The target is the chromosomal replication initiator protein DnaA from Streptococcus.

Target sequence: MEGAINDITLIARVKKIKDITIDIAAEAIRARKQDARQILVIPIEKIQTEVGNFYGVSVKEMKGTRRVQNIVLARQVAMYLARELTDNSLPKIGKEFGGKDHTTVIHAHAKIKSLIDEDDNLRLEIEAIKKKIK

Starting minibinder sequence: SREIRETKAGIRWNNGDIRDYQREVRANQRMVRAGVQPDRARRKIAIYRRLIRMLRGFVRDKETLLAILQALQ

Predicted structure:
């Protein structure tokens, strides 16, 4: 039993490390396509503050667990921008949002990225927030 | 035990998002039937279904992790 449990734990760790490595490589490629000065200068808390100011959501609410619609939107926009504008890892971004796991960040990024093309108001809001972060 | 609690909470969180997106799919299906911006509504349905598939994958992975963590107790 002990050997089987250790083998399962090792397999799970190897799979998780591989997934994180792929995500890190994808983040590095995106950073090369962006202005490197912006990526290195922008702290996640600045993004949380500016997104929060736009949507009327405090940084404390950003890091919390409330599922009120405007708080969820602001949190997801902030996670999206953290991934687009910084070179922080997915686990680091999740930690800065109150200990959310990296799949929460992946999901938030996918949602916002997909909806920008179908929601002109969302796209314009994100563009306005980016200008204030710069 | 902390890891177990956090994994269970993540599953509940992801399932909440799945339920929310299932409602969005149904709302956009109603828009298609009513002819209200039906092409955009169809594209939104595809987006939300993709997100549901992603979240179901995360739930499945977390359920596997939970089983491993519980076996190590």
């Amino acid at each position: 039993m002990e050997g089987a449990i250790n083998d399962i734990t090792l397999i799970a760790r190897v799979k998780k490390i591989k997934d994180i490595t792929i995500d890190i490589a994808a983040e590095a490629i995106r950073a090369r396509k962006q202005d490197a000065r912006q990526i290195l200068v922008i702290p996640i808390e600045k993004i949380q503050t500016e997104v929060g100011n736009f949507y009327g959501v405090s940084v404390k609410e950003m890091k919390g667990t409330r599922r009120v619609q405007n708080i969820v939107l602001a949190r997801q926009v902030a996670m999206y921008l953290a991934r687009e504008l910084t070179d922080n890892s997915l686990p680091k971004i999740g930690k800065e949002f109150g200990g959310k796991d990296h799949t929460t960040v992946i999901h938030a990024h996918a949602k916002i990225k997909s909806l920008i093309d179908e929601d002109d108001n969302l796209r314009l809001e994100i563009e306005a927030i980016k200008k204030k972060i710069k | 035990s902390r890891e177990i609690r956090e994994t269970k909470a993540g599953i509940r969180w992801n399932n909440g998002d799945i339920r929310d997106y299932q409602r969005e799919v149904r709302a956009n299906q109603r828009m298609v039937r009513a002819g209200v911006q039906p092409d955009r509504a169809r594209r939104k349905i595809a987006i939300y279904r993709r997100l549901i598939r992603m979240l179901r994958g995360f739930v499945r992975d977390k359920e596997t992790l939970l089983a491993i963590l519980q076996a190590l107790q």

Every structure and every gain, loss or tie described here was computed rather than measured.

## Round 1: L55S

Bearing L55S, the binder was predicted to bind far less strongly than the starting design. Leu55, on its second helix, had packed against target His107. Serine offered a hydrogen bond instead, while binder Lys62 lost its hydrogen bond to target Thr103. The new polar contact apparently could not replace nonpolar packing.

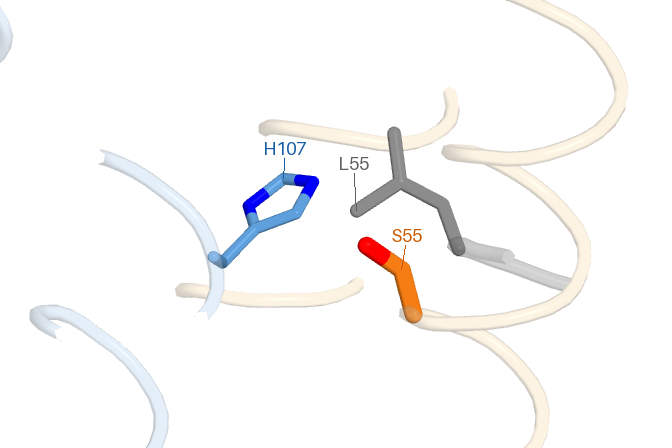
L55S beside target His107, with the old side chain gray, the new one orange and the target blue. Dashes in these pictures mark polar contacts in a single prediction; some don't hold up in repeat predictions, and the text doesn't count them.

## Round 2: D17R

In this model, D17R left the binder far worse at binding. Asp17, on its first helix, had formed a salt bridge with target Arg67 and rested against target His107. The variant could not be placed confidently, plausibly because two positive charges would now meet.

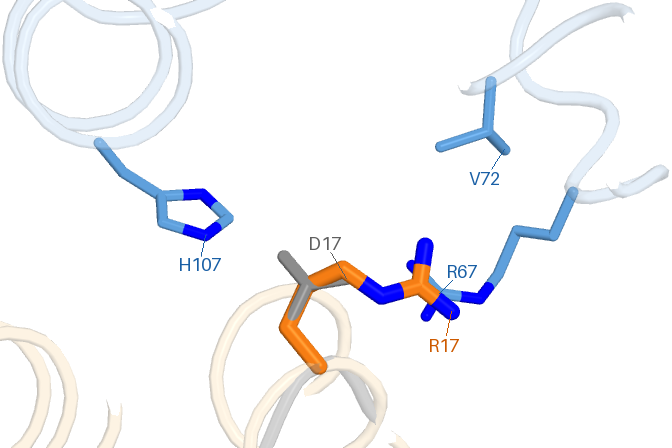
D17R overlaid on the earlier pose, with target Arg67, Val72 and His107.

## Round 3: K44Y/Q70E

With K44Y/Q70E in place, predicted binding improved, and both second-helix edits were carried forward. Binder Tyr44 kept lysine's packing against target Glu118 and also reached target Leu115. Binder position 70 made no lasting contact before or after. The extra packing may have helped, but neither edit was tested alone.

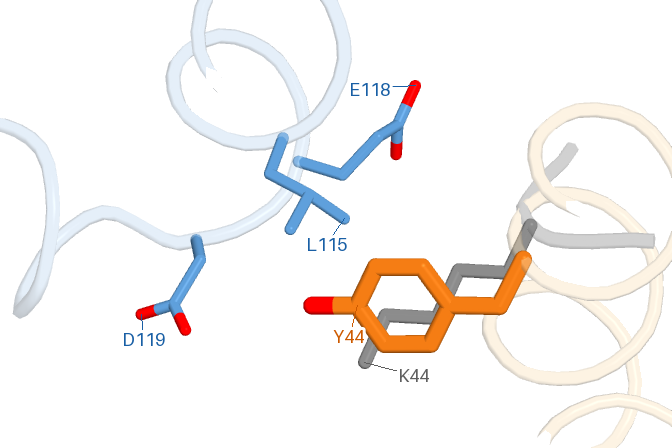
K44Y with target Leu115, Glu118 and Asp119.

## Round 4: L55F

The binder bearing L55F was expected to bind far less strongly than the best design so far. Its Leu55 had fitted against target His107, whereas phenylalanine yielded no reliable complex. Both are hydrophobic, so the ring's size or shape was probably the difficulty.

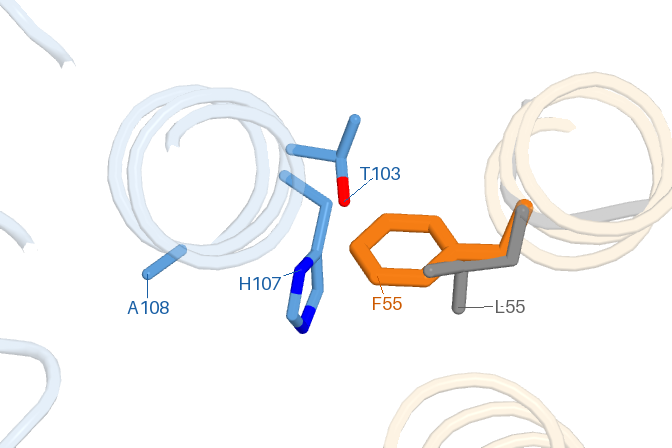
L55F overlaid on the earlier pose, with target Thr103, His107 and Ala108.

## Round 5: L55I

In this model, L55I made the binder better at binding, and it joined K44Y/Q70E in the best design so far. Isoleucine lay against target His107 just as leucine had, so the contacts did not explain the gain. Branching nearer the backbone may have improved the fit.

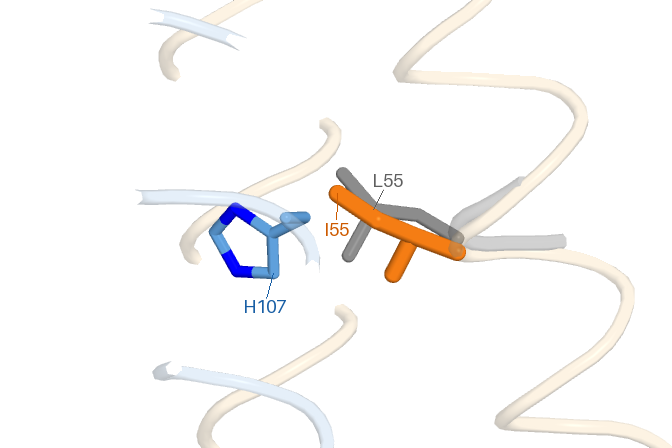
L55I beside target His107.

## Round 6: R40F

With R40F in place, modelled binding was about the same, and the edit was not kept. On the binder's second helix, Arg40 had only grazed target Glu118, while Phe40 packed against target Asp119. Binder Tyr44 traded packing on target Glu118 for a hydrogen bond to that same aspartate. Contacts also appeared elsewhere, without net benefit.

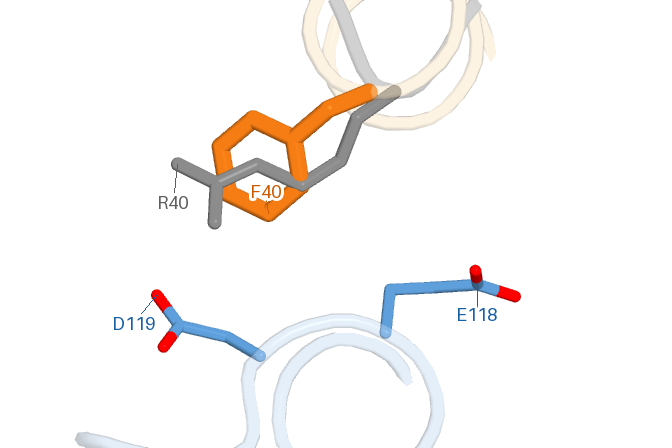
R40F with target Glu118 and Asp119.

## Round 7: W13E/R50Y

Carrying W13E/R50Y, the binder was predicted to bind far less strongly, and its placement became uncertain. Its first-helix Trp13 had nestled against target Thr65, Arg67, Lys100 and Thr104, while its second-helix Arg50 scarcely reached target Ser114. Losing the broad tryptophan ring seemed the likelier cause, though the edits were not separated.

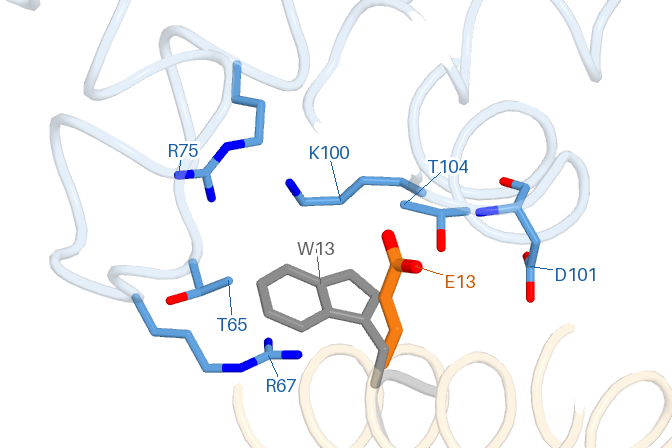
W13E overlaid on the earlier pose, with target residues including Thr65, Arg67, Lys100 and Thr104.

## Round 8: D20K

In the calculation, D20K left the binder much worse at binding. Its first-helix Asp20 had shared target Arg67 with binder Asp17 as a salt-bridge partner. Lysine gave no dependable bound structure, consistent with attraction turning into repulsion.

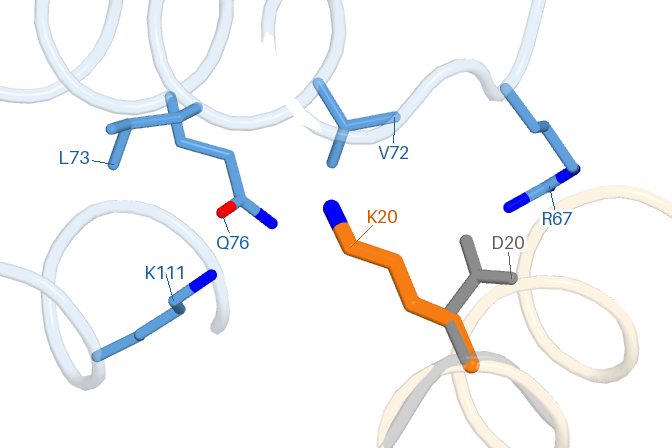
D20K overlaid on the earlier pose, with target residues including Arg67, Gln76 and Lys111.

## Round 9: D17K

With D17K in place, predicted engagement fell far below that of the best design so far. Binder Asp17 had paired with target Arg67 and hydrogen-bonded to target His107, but the variant found no convincing position. Lysine thus behaved like arginine, pointing to their shared positive charge.

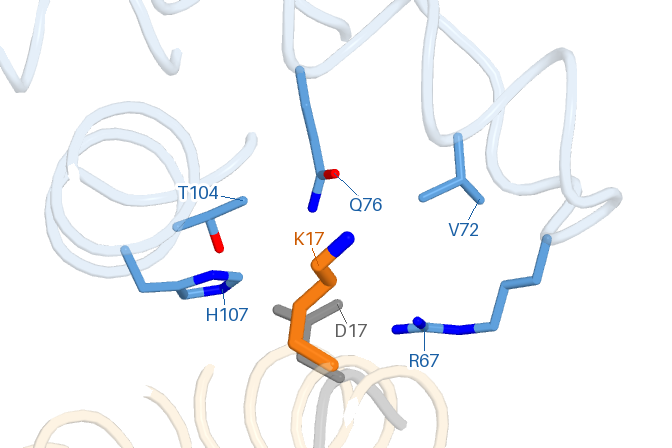
D17K overlaid on the earlier pose, with target residues including Arg67, Thr104 and His107.

## Round 10: M54N/I55Q

Bearing M54N/I55Q, the binder was expected to bind far more weakly. Its neighbouring Met54 and Ile55 had both pressed against target His107, and two polar amides left no trustworthy complex. That ring seemed to favor nonpolar cover, although each edit's share remained unknown.

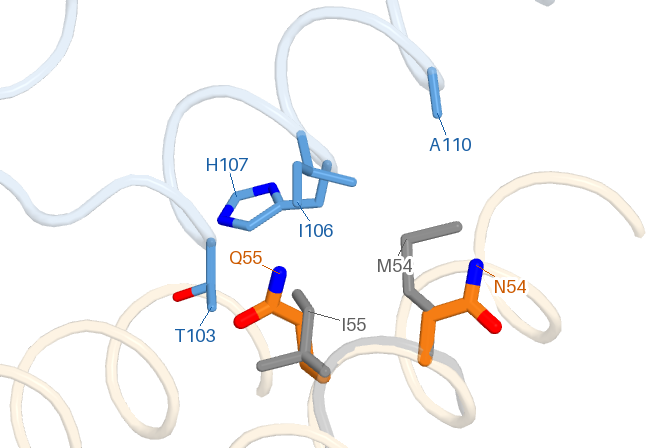
M54N/I55Q overlaid on the earlier pose, with target Thr103, Ile106, His107 and Ala110.

## Round 11: I47V/I55V

In this model, I47V/I55V left binding roughly unchanged and was not adopted. On the binder's second helix, Val47 retained isoleucine's contact with target Ser114 and added target Leu115, while binder Val55 still met target His107. Smaller branched, nonpolar side chains apparently sufficed, though a few new contacts elsewhere may have compensated.

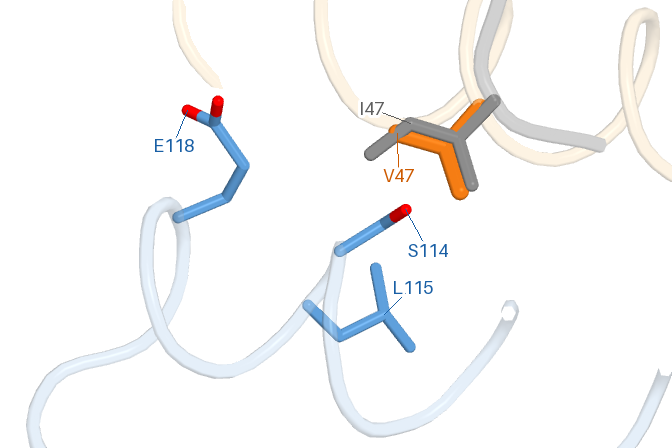
I47V with target Ser114, Leu115 and Glu118.

## Round 12: W13Y/Y44M

With W13Y/Y44M in place, the target was predicted to be engaged less well. Binder Tyr13 kept tryptophan's packing partners but exchanged a backbone hydrogen bond with target Arg67 for a hydrogen bond to target Arg75. Binder Met44 still touched target Leu115 and Glu118, while binder Tyr48 lost contact with target Lys111. Either edit could have caused the decline.

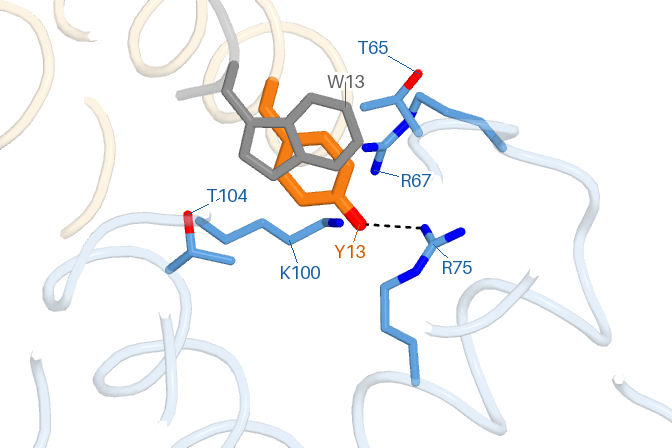
W13Y with target Thr65, Arg67, Arg75, Lys100 and Thr104.

## Round 13: G10H/W13Q

The binder bearing G10H/W13Q had far weaker computed binding and no well-defined placement. Its first-helix Gly10 had just brushed target Asp101, so histidine may have crowded that loop. Glutamine also removed the binder's Trp13 ring from target Thr65, Arg67, Lys100 and Thr104, another plausible cause.

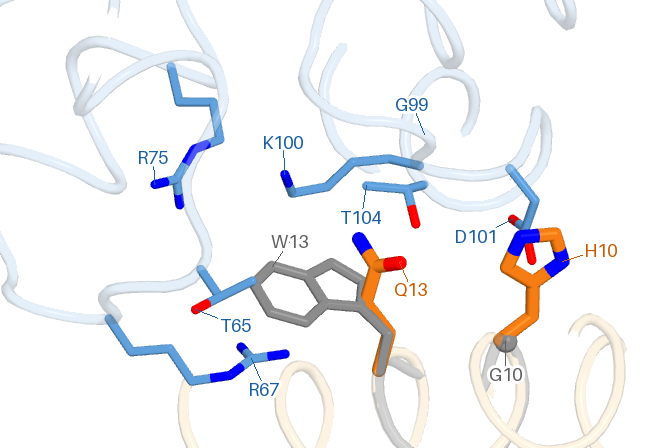
G10H/W13Q overlaid on the earlier pose, with target residues including Thr65, Arg67, Lys100 and Asp101.

## Round 14: D20S

In this model, D20S made the binder worse at binding. Its Asp20 salt bridge to target Arg67 disappeared, and serine formed no consistent contact. The penalty was milder than with lysine, suggesting that removing an attraction cost less than reversing it.

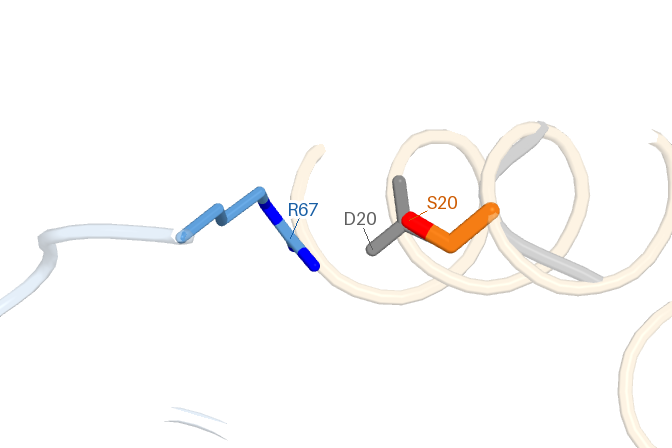
D20S beside target Arg67, with the old binder overlaid on the new pose.

## Round 15: D17E/Y44H

With D17E/Y44H in place, predicted engagement roughly matched the best design so far, which was retained. Binder Glu17 lost the salt bridge to target Arg67 but packed against and hydrogen-bonded to target Thr104 and His107. Binder His44 kept target Leu115 and let go of target Glu118. The longer acid's new contacts may have offset these losses.

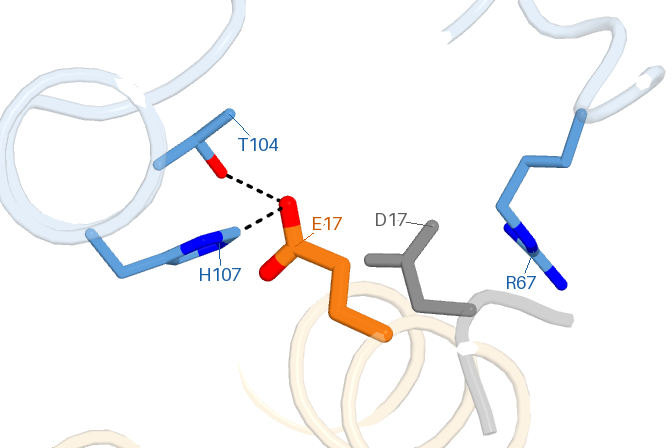
D17E with target Arg67, Thr104 and His107.

## Round 16: Y44F

Bearing Y44F, the binder was expected to bind about as strongly, and tyrosine stayed. Both rings lay against target Leu115 and Glu118, suggesting that the tyrosine hydroxyl contributed little.

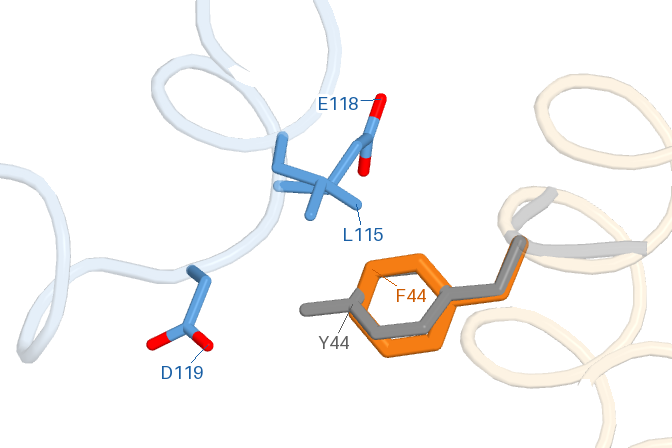
Y44F with target Leu115, Glu118 and Asp119.

## Round 17: Y44L/Y48N

In the calculation, Y44L/Y48N left the binder about as good at binding, and the pair was set aside. Binder Leu44 kept target Glu118 but lost target Leu115. One helical turn along, binder Asn48 replaced packing against target Lys111 with a hydrogen bond. Binder Glu24 gained a salt bridge to that lysine, so polar contacts perhaps made up for the missing rings.

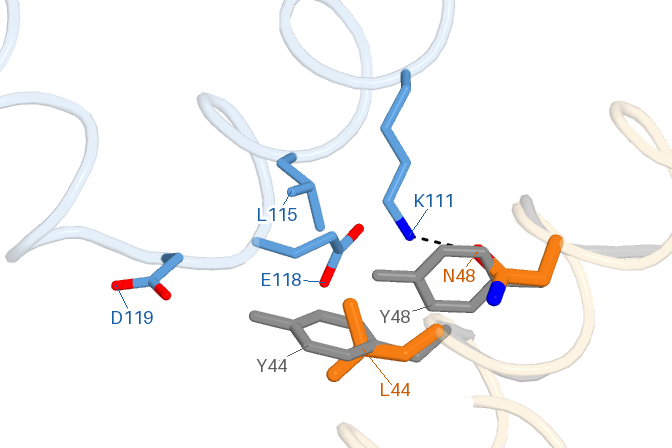
Y44L/Y48N with target Lys111, Leu115, Glu118 and Asp119.

## Round 18: E24R

With E24R in place, modelled binding was far worse. The binder's first-helix Glu24 had only skimmed target Gln69, yet the variant could not be positioned reliably. So faint a contact did not explain the drop; repulsion from nearby target Lys111 was one possibility.

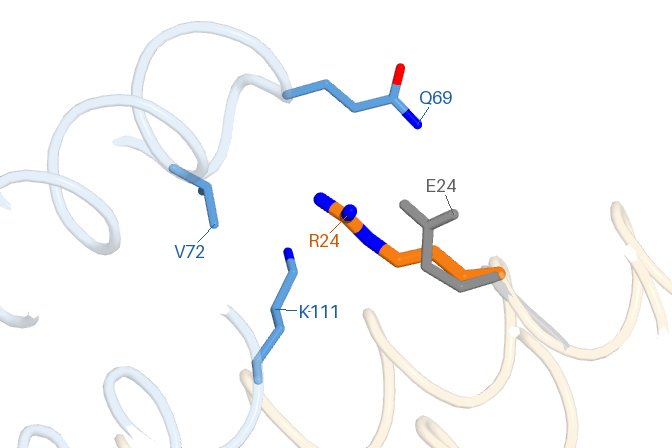
E24R overlaid on the earlier pose, with target Gln69, Val72 and Lys111.

## What the predictions favored

The best design overall came from round 5. It carried K44Y/L55I/Q70E and was predicted to bind far better than the starting design, with a confidently modelled interface.

Final sequence: SREIRETKAGIRWNNGDIRDYQREVRANQRMVRAGVQPDRARRYIAIYRRLIRMIRGFVRDKETLLAILEALQ

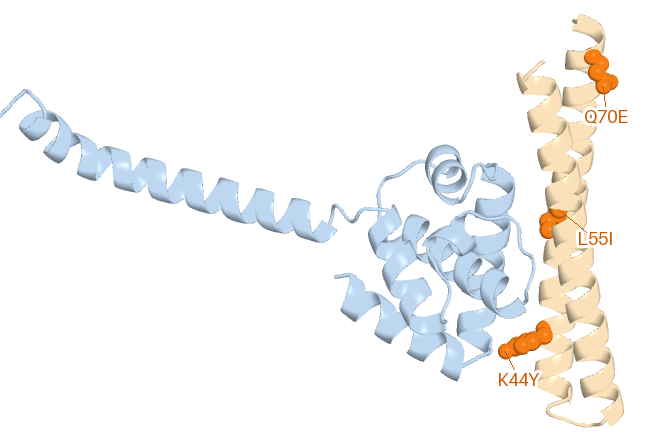
The final complex, with the target pale blue, the binder pale orange and the K44Y/L55I/Q70E side chains as orange spheres.

On the binder's first helix, the predictions favored tryptophan at 13, spread across target Thr65, Arg67, Lys100 and Thr104, and acids at 17 and 20, near target Arg67 and His107. On its second helix, they favored nonpolar cover for target His107, with methionine at 54 and a compact, branched side chain at 55, namely isoleucine or, in a paired edit, valine.

Binder positions 44, 47 and 48, facing the target helix from Lys111 to Glu118, were more permissive. Tyrosine and phenylalanine served about equally at 44, and several paired replacements were tolerated. Binder Tyr21, Arg43, Leu51, Phe58 and Lys62 also lined the interface but were never varied.

The predictions argued against positive charge at binder positions 17, 20 and 24, and against polar or bulky aromatic side chains at 55. They also discouraged replacing binder Trp13, although that was only tried alongside other edits.